# Side-chain swaps in a minibinder for a pyridoxamine 5'-phosphate oxidase family protein

The target was a pyridoxamine 5'-phosphate oxidase family protein from Actinomycetes.

Target sequence: MTIDSAGMQALSRGQCLRLLSSMPIGRVVFTDRALPAVQPVRFLMDGEHIVIRTVAGSKLAAATRDAIVAFEVDDFDPQMSSGWSVTAIGRARGVHDAGEIAHLSTLALIGGGDHFVVIGTEEISGRLV

Starting binder sequence: MSERIRKLLEEFNKEIGERFKREYPNAPEEVREQAVEAGKNYARRIQRFLEKNPDLTEEQAQQLKTVSKAVFFYPVRWFLAGYRAREAAKQ

Predicted structure:
């Protein structure tokens, strides 16, 4: 099969959010001293928001304080002949409100830190092979 | 859209094109055209983000540019991996 001009079918926002909800690990792409950095994280979806835990004072915590980040999840076979990827770009913030912390603490999000970060999905796109 | 946003989009589109030419200089024209269109789809999404968020600080706009550049090659790399696999199958 050759690559032709037929476009790849883009996933809808709903399909992208469902695929995110199906995976436990994603990658935060953030800015560190004007350069891109990538960190794998455990995460869960809370509605349309990505929720992660980290250590207060960490580089990730600092880089997600009122910042624009990307988030990526994928699931491909080893030959990359089938699978999908989802990329979101959104506003990230640390969570400081006690009521919000209490809510997020009820989620089954496994992690070593007590600092929550919430990442929006203002722009989200995905591809299915 | 403000002049700052328009200039940022122009810089973003230029950098995507330059990065693709640098990393895949010998791709056949039809493969190159498809990869460029995938990059433009990312640019259109970034443009919509900026239109919805006209109040980004200068730092946030640079963060948007930085992270968008970092993630734009996932579609291109997937596309090129498929192309190389199909070329290998012809051999």
């Amino acid at each position: 099969m050759t690559i032709d001009s037929a476009g790849m079918q883009a996933l809808s926002r709903g399909q992208c959010l469902r695929l995110l909800s199906s995976m436990p690990i994603g990658r935060v792409v953030f800015t560190d001293r004007a350069l891109p950095a990538v960190q794998p994280v455990r995460f869960l979806m809370d509605g349309e928001h990505i929720v992660i835990r980290t250590v207060a004072g960490s580089k990730l915590a600092a880089a997600t304080r009122d910042a624009i980040v990307a988030f990526e999840v994928d699931d491909f076979d080893p030959q990359m002949s089938s699978g999908w990827s989802v990329t979101a770009i959104g506003r990230a913030r640390g969570v400081h409100d006690a009521g919000e912390i209490a809510h997020l603490s009820t989620l089954a999000l496994i992690g070593g830190g007590d600092h929550f970060v919430v990442i929006g999905t203002e722009e989200i796109s995905g591809r299915l092979v | 859209m403000s002049e700052r946003i328009r200039k940022l989009l122009e810089e973003f589109n230029k950098e995507i094109g330059e990065r693709f030419k640098r990393e895949y200089p010998n791709a056949p024209e039809e493969v190159r055209e498809q990869a460029v269109e995938a990059g433009k789809n990312y640019a259109r999404r970034i443009q919509r983000f900026l239109e919805k968020n006209p109040d980004l600080t200068e730092e946030q706009a640079q963060q948007l540019k930085t992270v968008s550049k970092a993630v734009f090659f996932y579609p291109v790399r997937w596309f090129l991996a498929g192309y190389r696999a199909r070329e290998a199958a012809k051999q």

All structures and binding effects described here were predicted by computation, and none was measured.

## Helices 2 and 3 against the target's strands

The first candidate put lysine in place of Leu64, a binder helix 3 residue that rested on target Ile68. Against the starting design, predicted binding was far better, and the swap was kept. Lys64 lay against target Ile68 and Ile89 and formed a salt bridge with Glu123. Lysine probably suited this spot because its carbon chain could cover the isoleucines while its charged tip reached the acid.

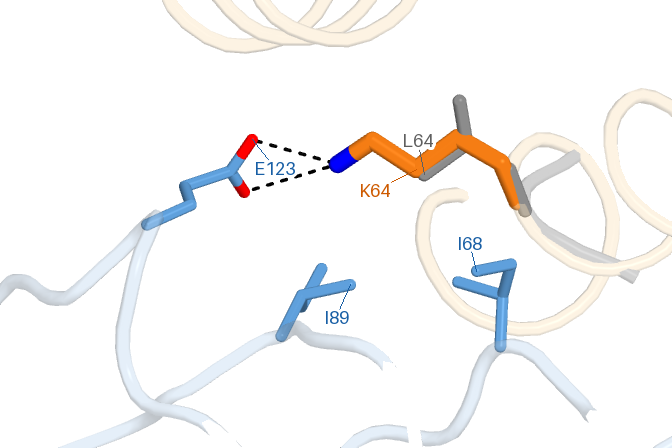
Lysine (orange) in place of Leu64 (gray), with target Ile68, Ile89 and Glu123 in blue. These views use one predicted model apiece and draw its polar contacts as dashes; the text counts only contacts that most of the models share.

The next candidate combined threonine in place of Arg45 and alanine in place of Phe49, both in helix 2, with methionine in place of Gln63 in helix 3. Arg45 had hydrogen-bonded to target Ser125, Phe49 had covered target Ile68, Ile89 and Gly90, and Gln63 had hydrogen-bonded to the Ile68 backbone. The prediction classed this mutant as strongly affinity-reducing. No reliable bound arrangement emerged. Losing the aromatic ring was one plausible cause, but no swap could be singled out.

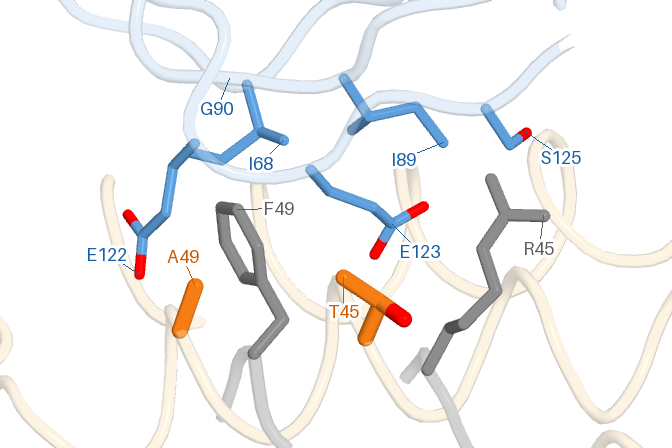
Alanine in place of Phe49 and threonine in place of Arg45, overlaid on the earlier pose near target Ile68, Ile89 and Ser125.

Methionine in place of Arg45 changed only the residue bonded to target Ser125. This variant was expected to bind far more weakly than the best design so far. Met45 only grazed target Glu123 and Ser125, and binder Val67 lost contact with target Ile89. In this setting, methionine apparently gave up a polar side chain for little packing in return.

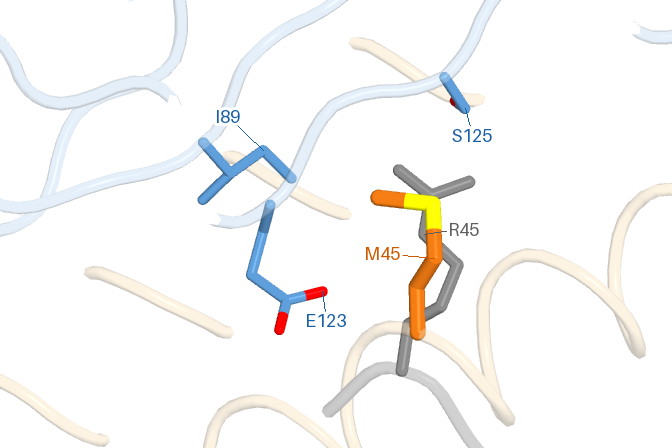
Methionine in place of Arg45, with target Ile89, Glu123 and Ser125.

## Helix 3 near target Arg127

Aspartate went in place of Pro75, which had no stable contact with the target. Compared with the best design so far, computed binding was better, and Asp75 was carried forward alongside Lys64. It formed a salt bridge with target Arg127, while binder Tyr74 gained a hydrogen bond to target Glu72. The charge pair probably helped, as might the removal of proline, which lacks the backbone hydrogen that a regular helix needs.

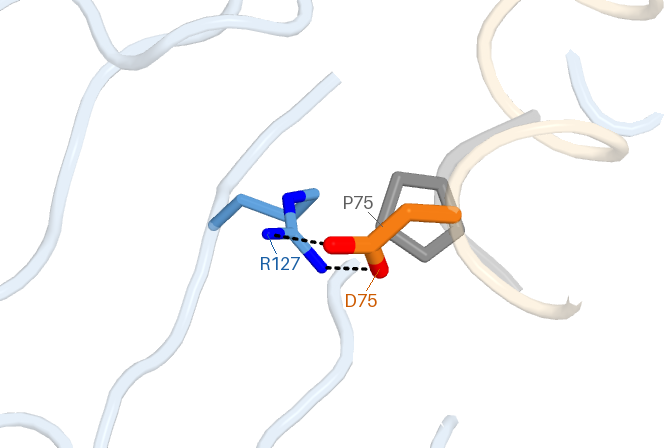
Aspartate in place of Pro75, with target Arg127.

Glycine in place of Arg77 altered another helix 3 residue without a lasting target partner. The mutant was classed as affinity-neutral in the prediction and was not kept. Gly77 made no steady contact either, and binder Trp78 lost its contact with target Val129. The arginine seemed to contribute little.

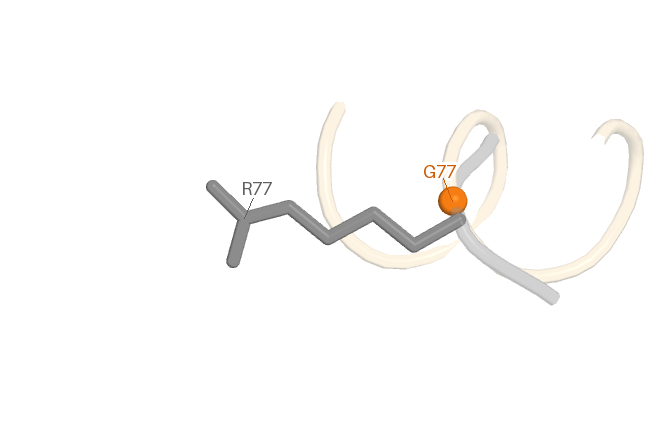
Glycine in place of binder Arg77.

## The Ile68 patch and the edges of the interface

One candidate carried leucine in place of Phe49, phenylalanine in place of Gln63 and tyrosine in place of Phe79. On the target, Phe49 had touched Ile68 and Gly90, Gln63 had met Thr31, Ala67 and Ile68, and Phe79 had touched Ala6. Relative to the best design so far, modelled binding was far worse. The binder could not be placed with confidence. A phenylalanine side chain cannot replace glutamine's hydrogen bond to the target backbone, although either other swap might have contributed.

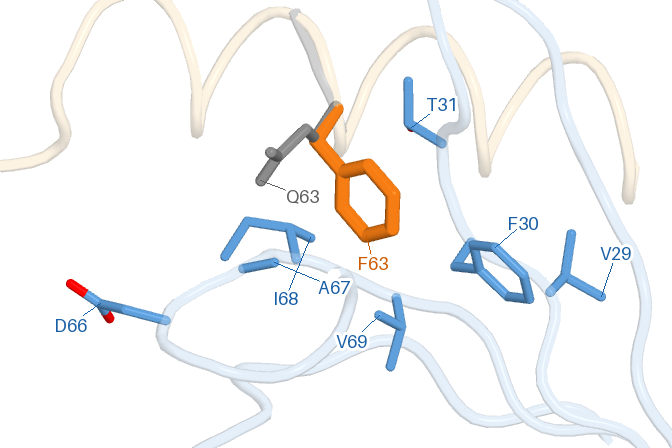
Phenylalanine in place of Gln63, overlaid on the earlier pose near target Thr31, Ala67 and Ile68.

Another joined methionine in place of Arg45, valine in place of Leu56 and methionine in place of Thr66. Arg45 had contacted target Glu123 and Ser125, the loop residue Leu56 had brushed target Ile68 and Arg91, and Thr66 had rested on target Thr31 and Pro36. The combination was predicted to be strongly affinity-reducing. Met66 kept both partners, but Met45 retained only Glu123 and Val56 only grazed Arg91. Binder Asn53 also lost its hydrogen bond to target Arg91, so several small losses may have added up.

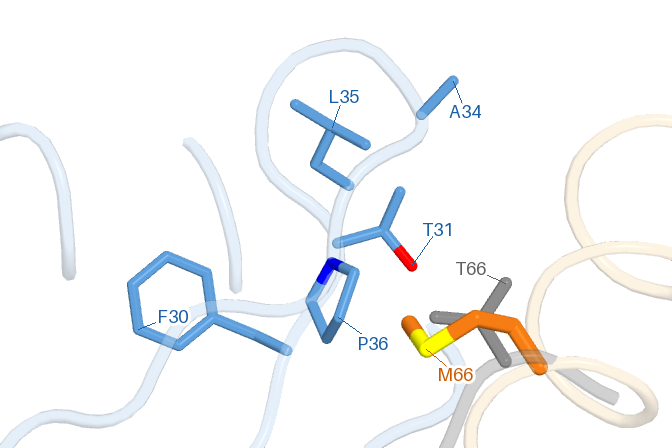
Methionine in place of Thr66, with target Thr31 and Pro36.

Next came leucine in place of Gln34, tryptophan in place of Lys64 and serine in place of Val71. Gln34 had hydrogen-bonded to the backbone of target Ala6, Lys64 had paired with target Glu123, and Val71 had leaned on target Thr87. Far weaker binding was expected than for the best design so far. Leu34 lost the hydrogen bond, Trp64 packed without a salt bridge, and Ser71 hardly reached the target. Binder Phe49 also left target Ile68 and Gly90, suggesting disturbed central packing that a new salt bridge from binder Arg48 could not offset.

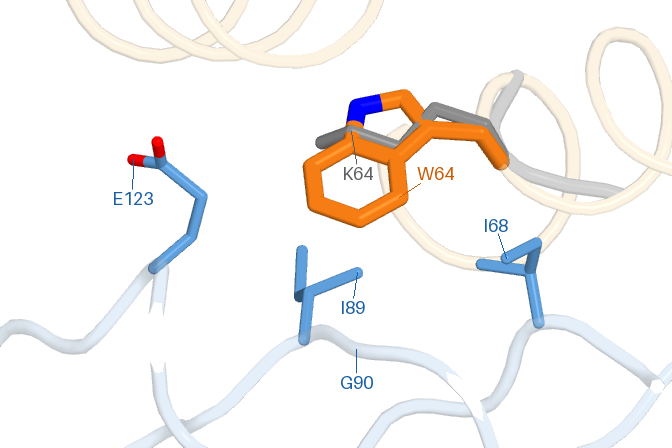
Tryptophan in place of Lys64, with target Ile68, Ile89 and Glu123.

## The flank around target Phe76, Ala6 and Glu72

Phenylalanine went in place of Trp78, which had lain against target Phe76, Met80 and Val129. Against the best design so far, predicted binding was equivalent, and tryptophan stayed. Phe78 kept those partners and added target Arg127, so a smaller ring appeared sufficient for this largely hydrophobic patch.

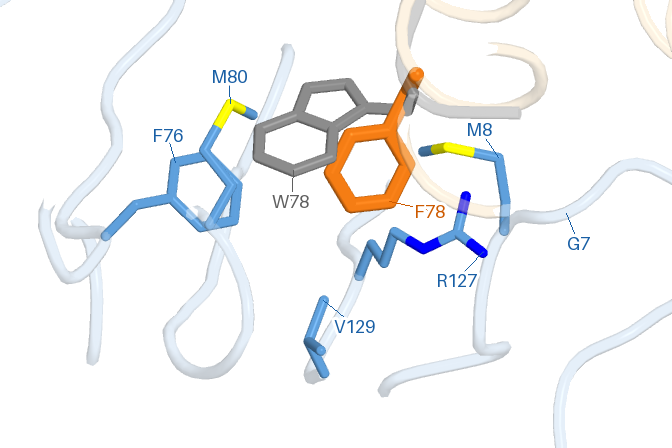
Phenylalanine in place of Trp78, with target Phe76, Met80, Arg127 and Val129.

Leucine in place of Gln34 was then tried alone, at the helix 2 position bonded to target Ala6. Its computed class was affinity-neutral, and it was not adopted. Leu34 still touched Ala6, and binder Arg86 gained a hydrogen bond to that residue's backbone, perhaps compensating. The earlier triple swap's loss therefore more likely involved binder position 64 or 71.

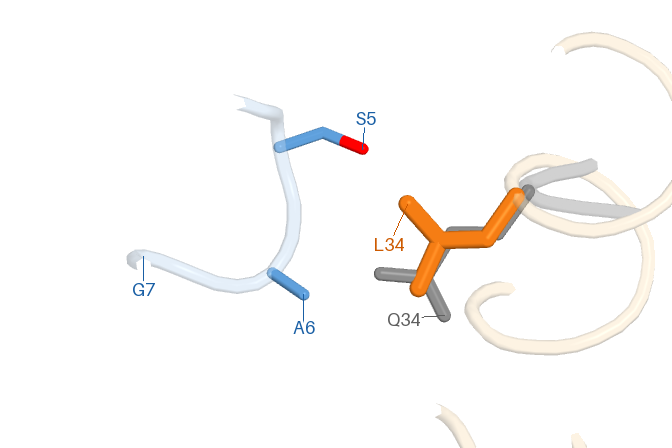
Leucine in place of Gln34, with target Ser5, Ala6 and Gly7.

Asparagine in place of Tyr74 replaced a helix 3 residue that had hydrogen-bonded to target Glu72 and Asp74. The variant was expected to bind on par with the best design so far. Asn74 held no stable contact, which suggested that tyrosine's bonds brought little net benefit, perhaps because water could satisfy the same groups.

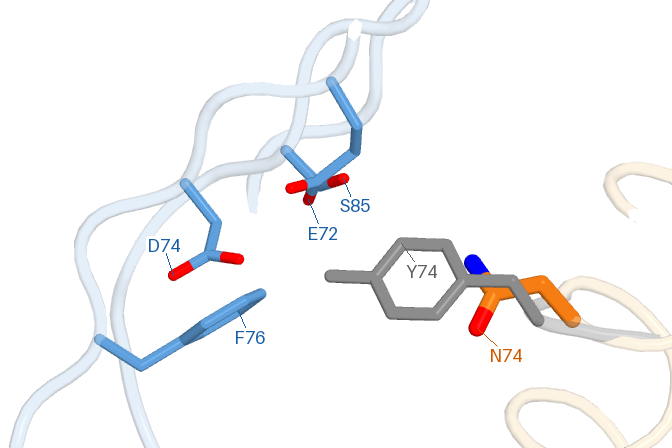
Asparagine in place of Tyr74, with target Glu72, Asp74 and Phe76.

Histidine in place of Tyr74 offered a different ring to the same target acids. Modelled binding came out equivalent to that of the best design so far. His74 packed against and hydrogen-bonded to target Glu72 alone. The position appeared tolerant, and tyrosine remained.

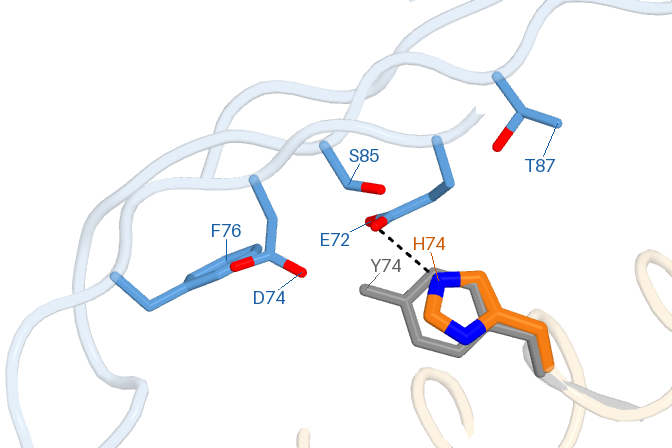
Histidine in place of Tyr74, with target Glu72 and Asp74.

## The binder's loop and the helices on either side

A further candidate had asparagine in place of Lys52, glutamate in place of Asp55 and tyrosine in place of Ser68. Lys52 had lacked a steady partner, Asp55 in the loop had paired with target Arg91, and Ser68 had skimmed target Ile89. The prediction put this mutant in the strongly affinity-reducing class. It gave no dependable pose. A bulky tyrosine might have crowded the interface, but the cause stayed unresolved.

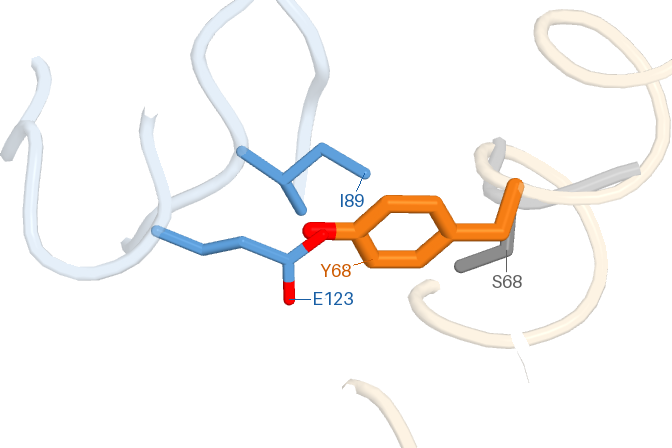
Tyrosine in place of Ser68, overlaid on the earlier pose near target Ile89 and Glu123.

Aspartate went in place of Leu56, which had lightly touched target Ile68 and Arg91. This variant was predicted to bind far more weakly than the best design so far. Asp56 gained a salt bridge with Arg91, but binder Phe49 shifted from target Ile68 and Gly90 to Ile89 and Glu123. A charge beside the hydrophobic patch may have cost more in packing and lost hydration than the bridge repaid.

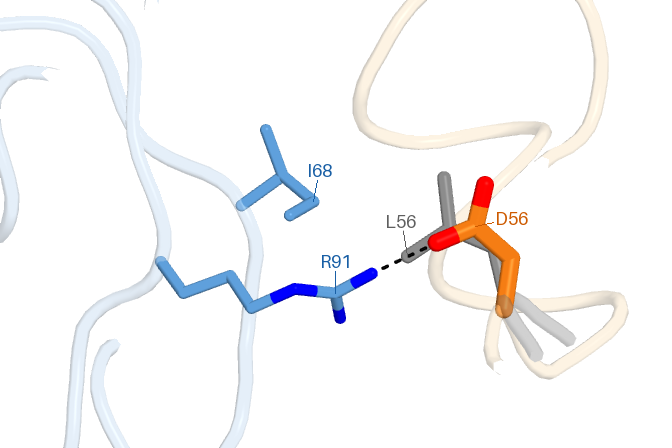
Aspartate in place of Leu56, with target Ile68 and Arg91.

Asparagine in place of Arg45 shortened the side chain that met target Glu123 and Ser125. Compared with the best design so far, computed binding was about the same, and arginine stayed. Asn45 touched Glu123 but made no hydrogen bond to Ser125. That bond thus seemed dispensable, and its loss alone could not explain methionine's earlier result.

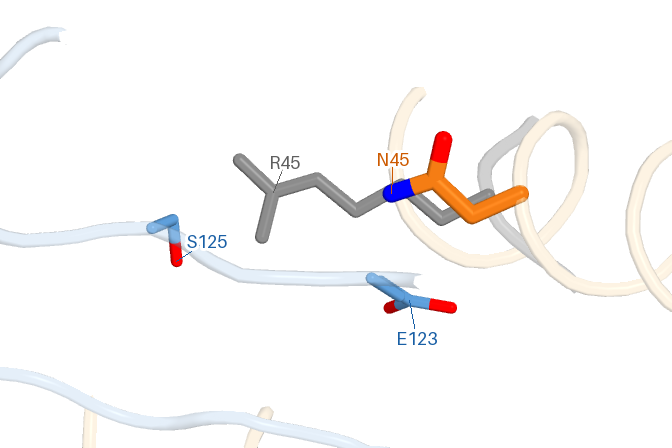
Asparagine in place of Arg45, with target Glu123 and Ser125.

Glutamine went in place of Val71, the helix 3 residue resting on target Thr87. The swap was predicted to be affinity-reducing. Gln71 touched target Ala70 and Thr87 and hydrogen-bonded to the latter, so the contacts did not explain the decline. Partly burying a polar amide may have been costly.

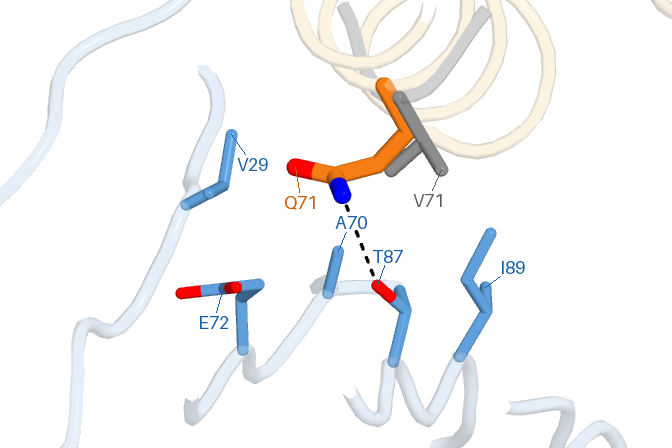
Glutamine in place of Val71, with target Val29, Ala70 and Thr87.

Tyrosine in place of Gln60 changed a helix 3 residue that had touched target Ile68 and hydrogen-bonded to both the backbone and side chain of target Asp66. The expectation was far weaker binding than for the best design so far. No trustworthy complex was obtained. The rigid ring probably could not reproduce glutamine's bonding geometry.

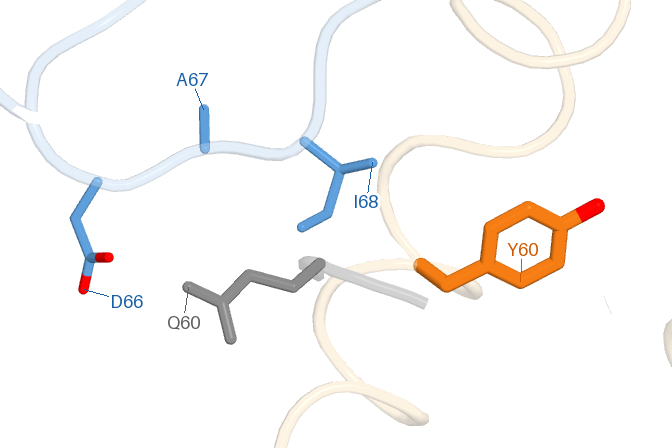
Tyrosine in place of Gln60, overlaid on the earlier pose near target Asp66, Ala67 and Ile68.

Serine went in place of Asn41, a helix 2 residue in faint contact with target Ser5. Predicted binding matched that of the best design so far, and the swap was dropped. Ser41 had no persistent partner, but there had apparently been little to lose.

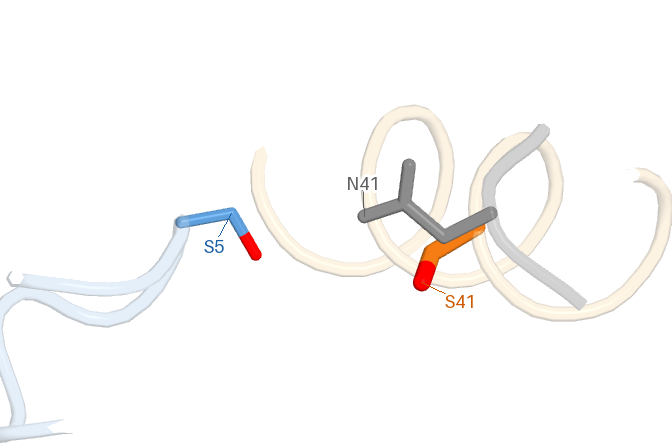
Serine in place of Asn41, with target Ser5.

Another candidate combined methionine in place of Arg45, leucine in place of Lys64 and phenylalanine in place of Trp78. On the target, Arg45 had met Glu123 and Ser125, Lys64 had spanned Ile68, Ile89 and Glu123, and Trp78 had covered Phe76, Met80 and Val129. The prediction classed the mutant as affinity-enhancing over the best design so far, and all three swaps were kept.

Met45 now nestled against target Ile89, Glu123, Ile124 and Ser125. Leu64 touched only target Ile68, Phe78 held target Phe76 and Met80, and binder Arg48 and Asn41 bonded to target Glu123 and Ser125, respectively. Methionine had fared badly whenever Lys64 was present, so it may have used room over Ile89 that lysine vacated, while Arg48 took over the salt bridge. No single swap could be given the credit.

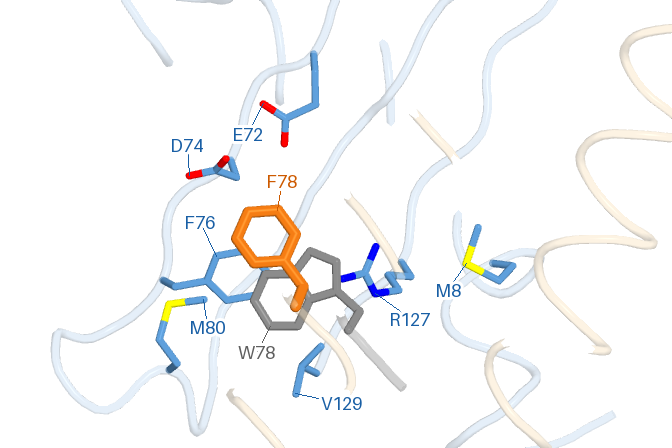
Phenylalanine in place of Trp78, with target Met8, Phe76, Met80 and Arg127.

## The interface as a whole

That candidate was the best overall, with a confidently modelled interface and far better predicted binding than the start. With Leu64 restored, it differed from the starting binder only by Met45, Asp75 and Phe78.

Final binder sequence: MSERIRKLLEEFNKEIGERFKREYPNAPEEVREQAVEAGKNYARMIQRFLEKNPDLTEEQAQQLKTVSKAVFFYDVRFFLAGYRAREAAKQ

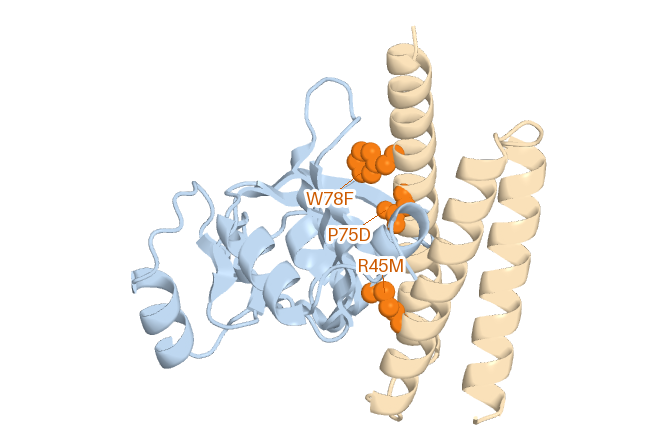
The final complex, with the target pale blue, the binder pale orange and side chains that differ from the start as orange spheres.

The predictions favored nonpolar cover for the target's strands around Ile68, Ile89 and Val29, supplied by binder Phe49, Leu56, Val67 and Val71. Beside that core, binder Gln60 and Gln63 offered amides to the target backbone, although Phe49 and Gln63 were changed only in combinations and Val67 never. Binder positions 45 and 64 seemed best chosen together: lysine at 64 with arginine or asparagine at 45, or leucine at 64 with methionine at 45. Either way, target Glu123 had a positive partner. Farther along helix 3, the predictions favored aspartate at 75 opposite target Arg127 and accepted either tryptophan or phenylalanine at 78 against target Phe76 and Met80.

Binder positions 34, 41, 74 and 77 tolerated the swaps tried. The predictions disfavored a negative charge at 56, a bulky ring at 60, a polar side chain at 71, and methionine at 45 alongside Lys64. At 56 and 71, even a new salt bridge or hydrogen bond did not make up for losing the nonpolar residue.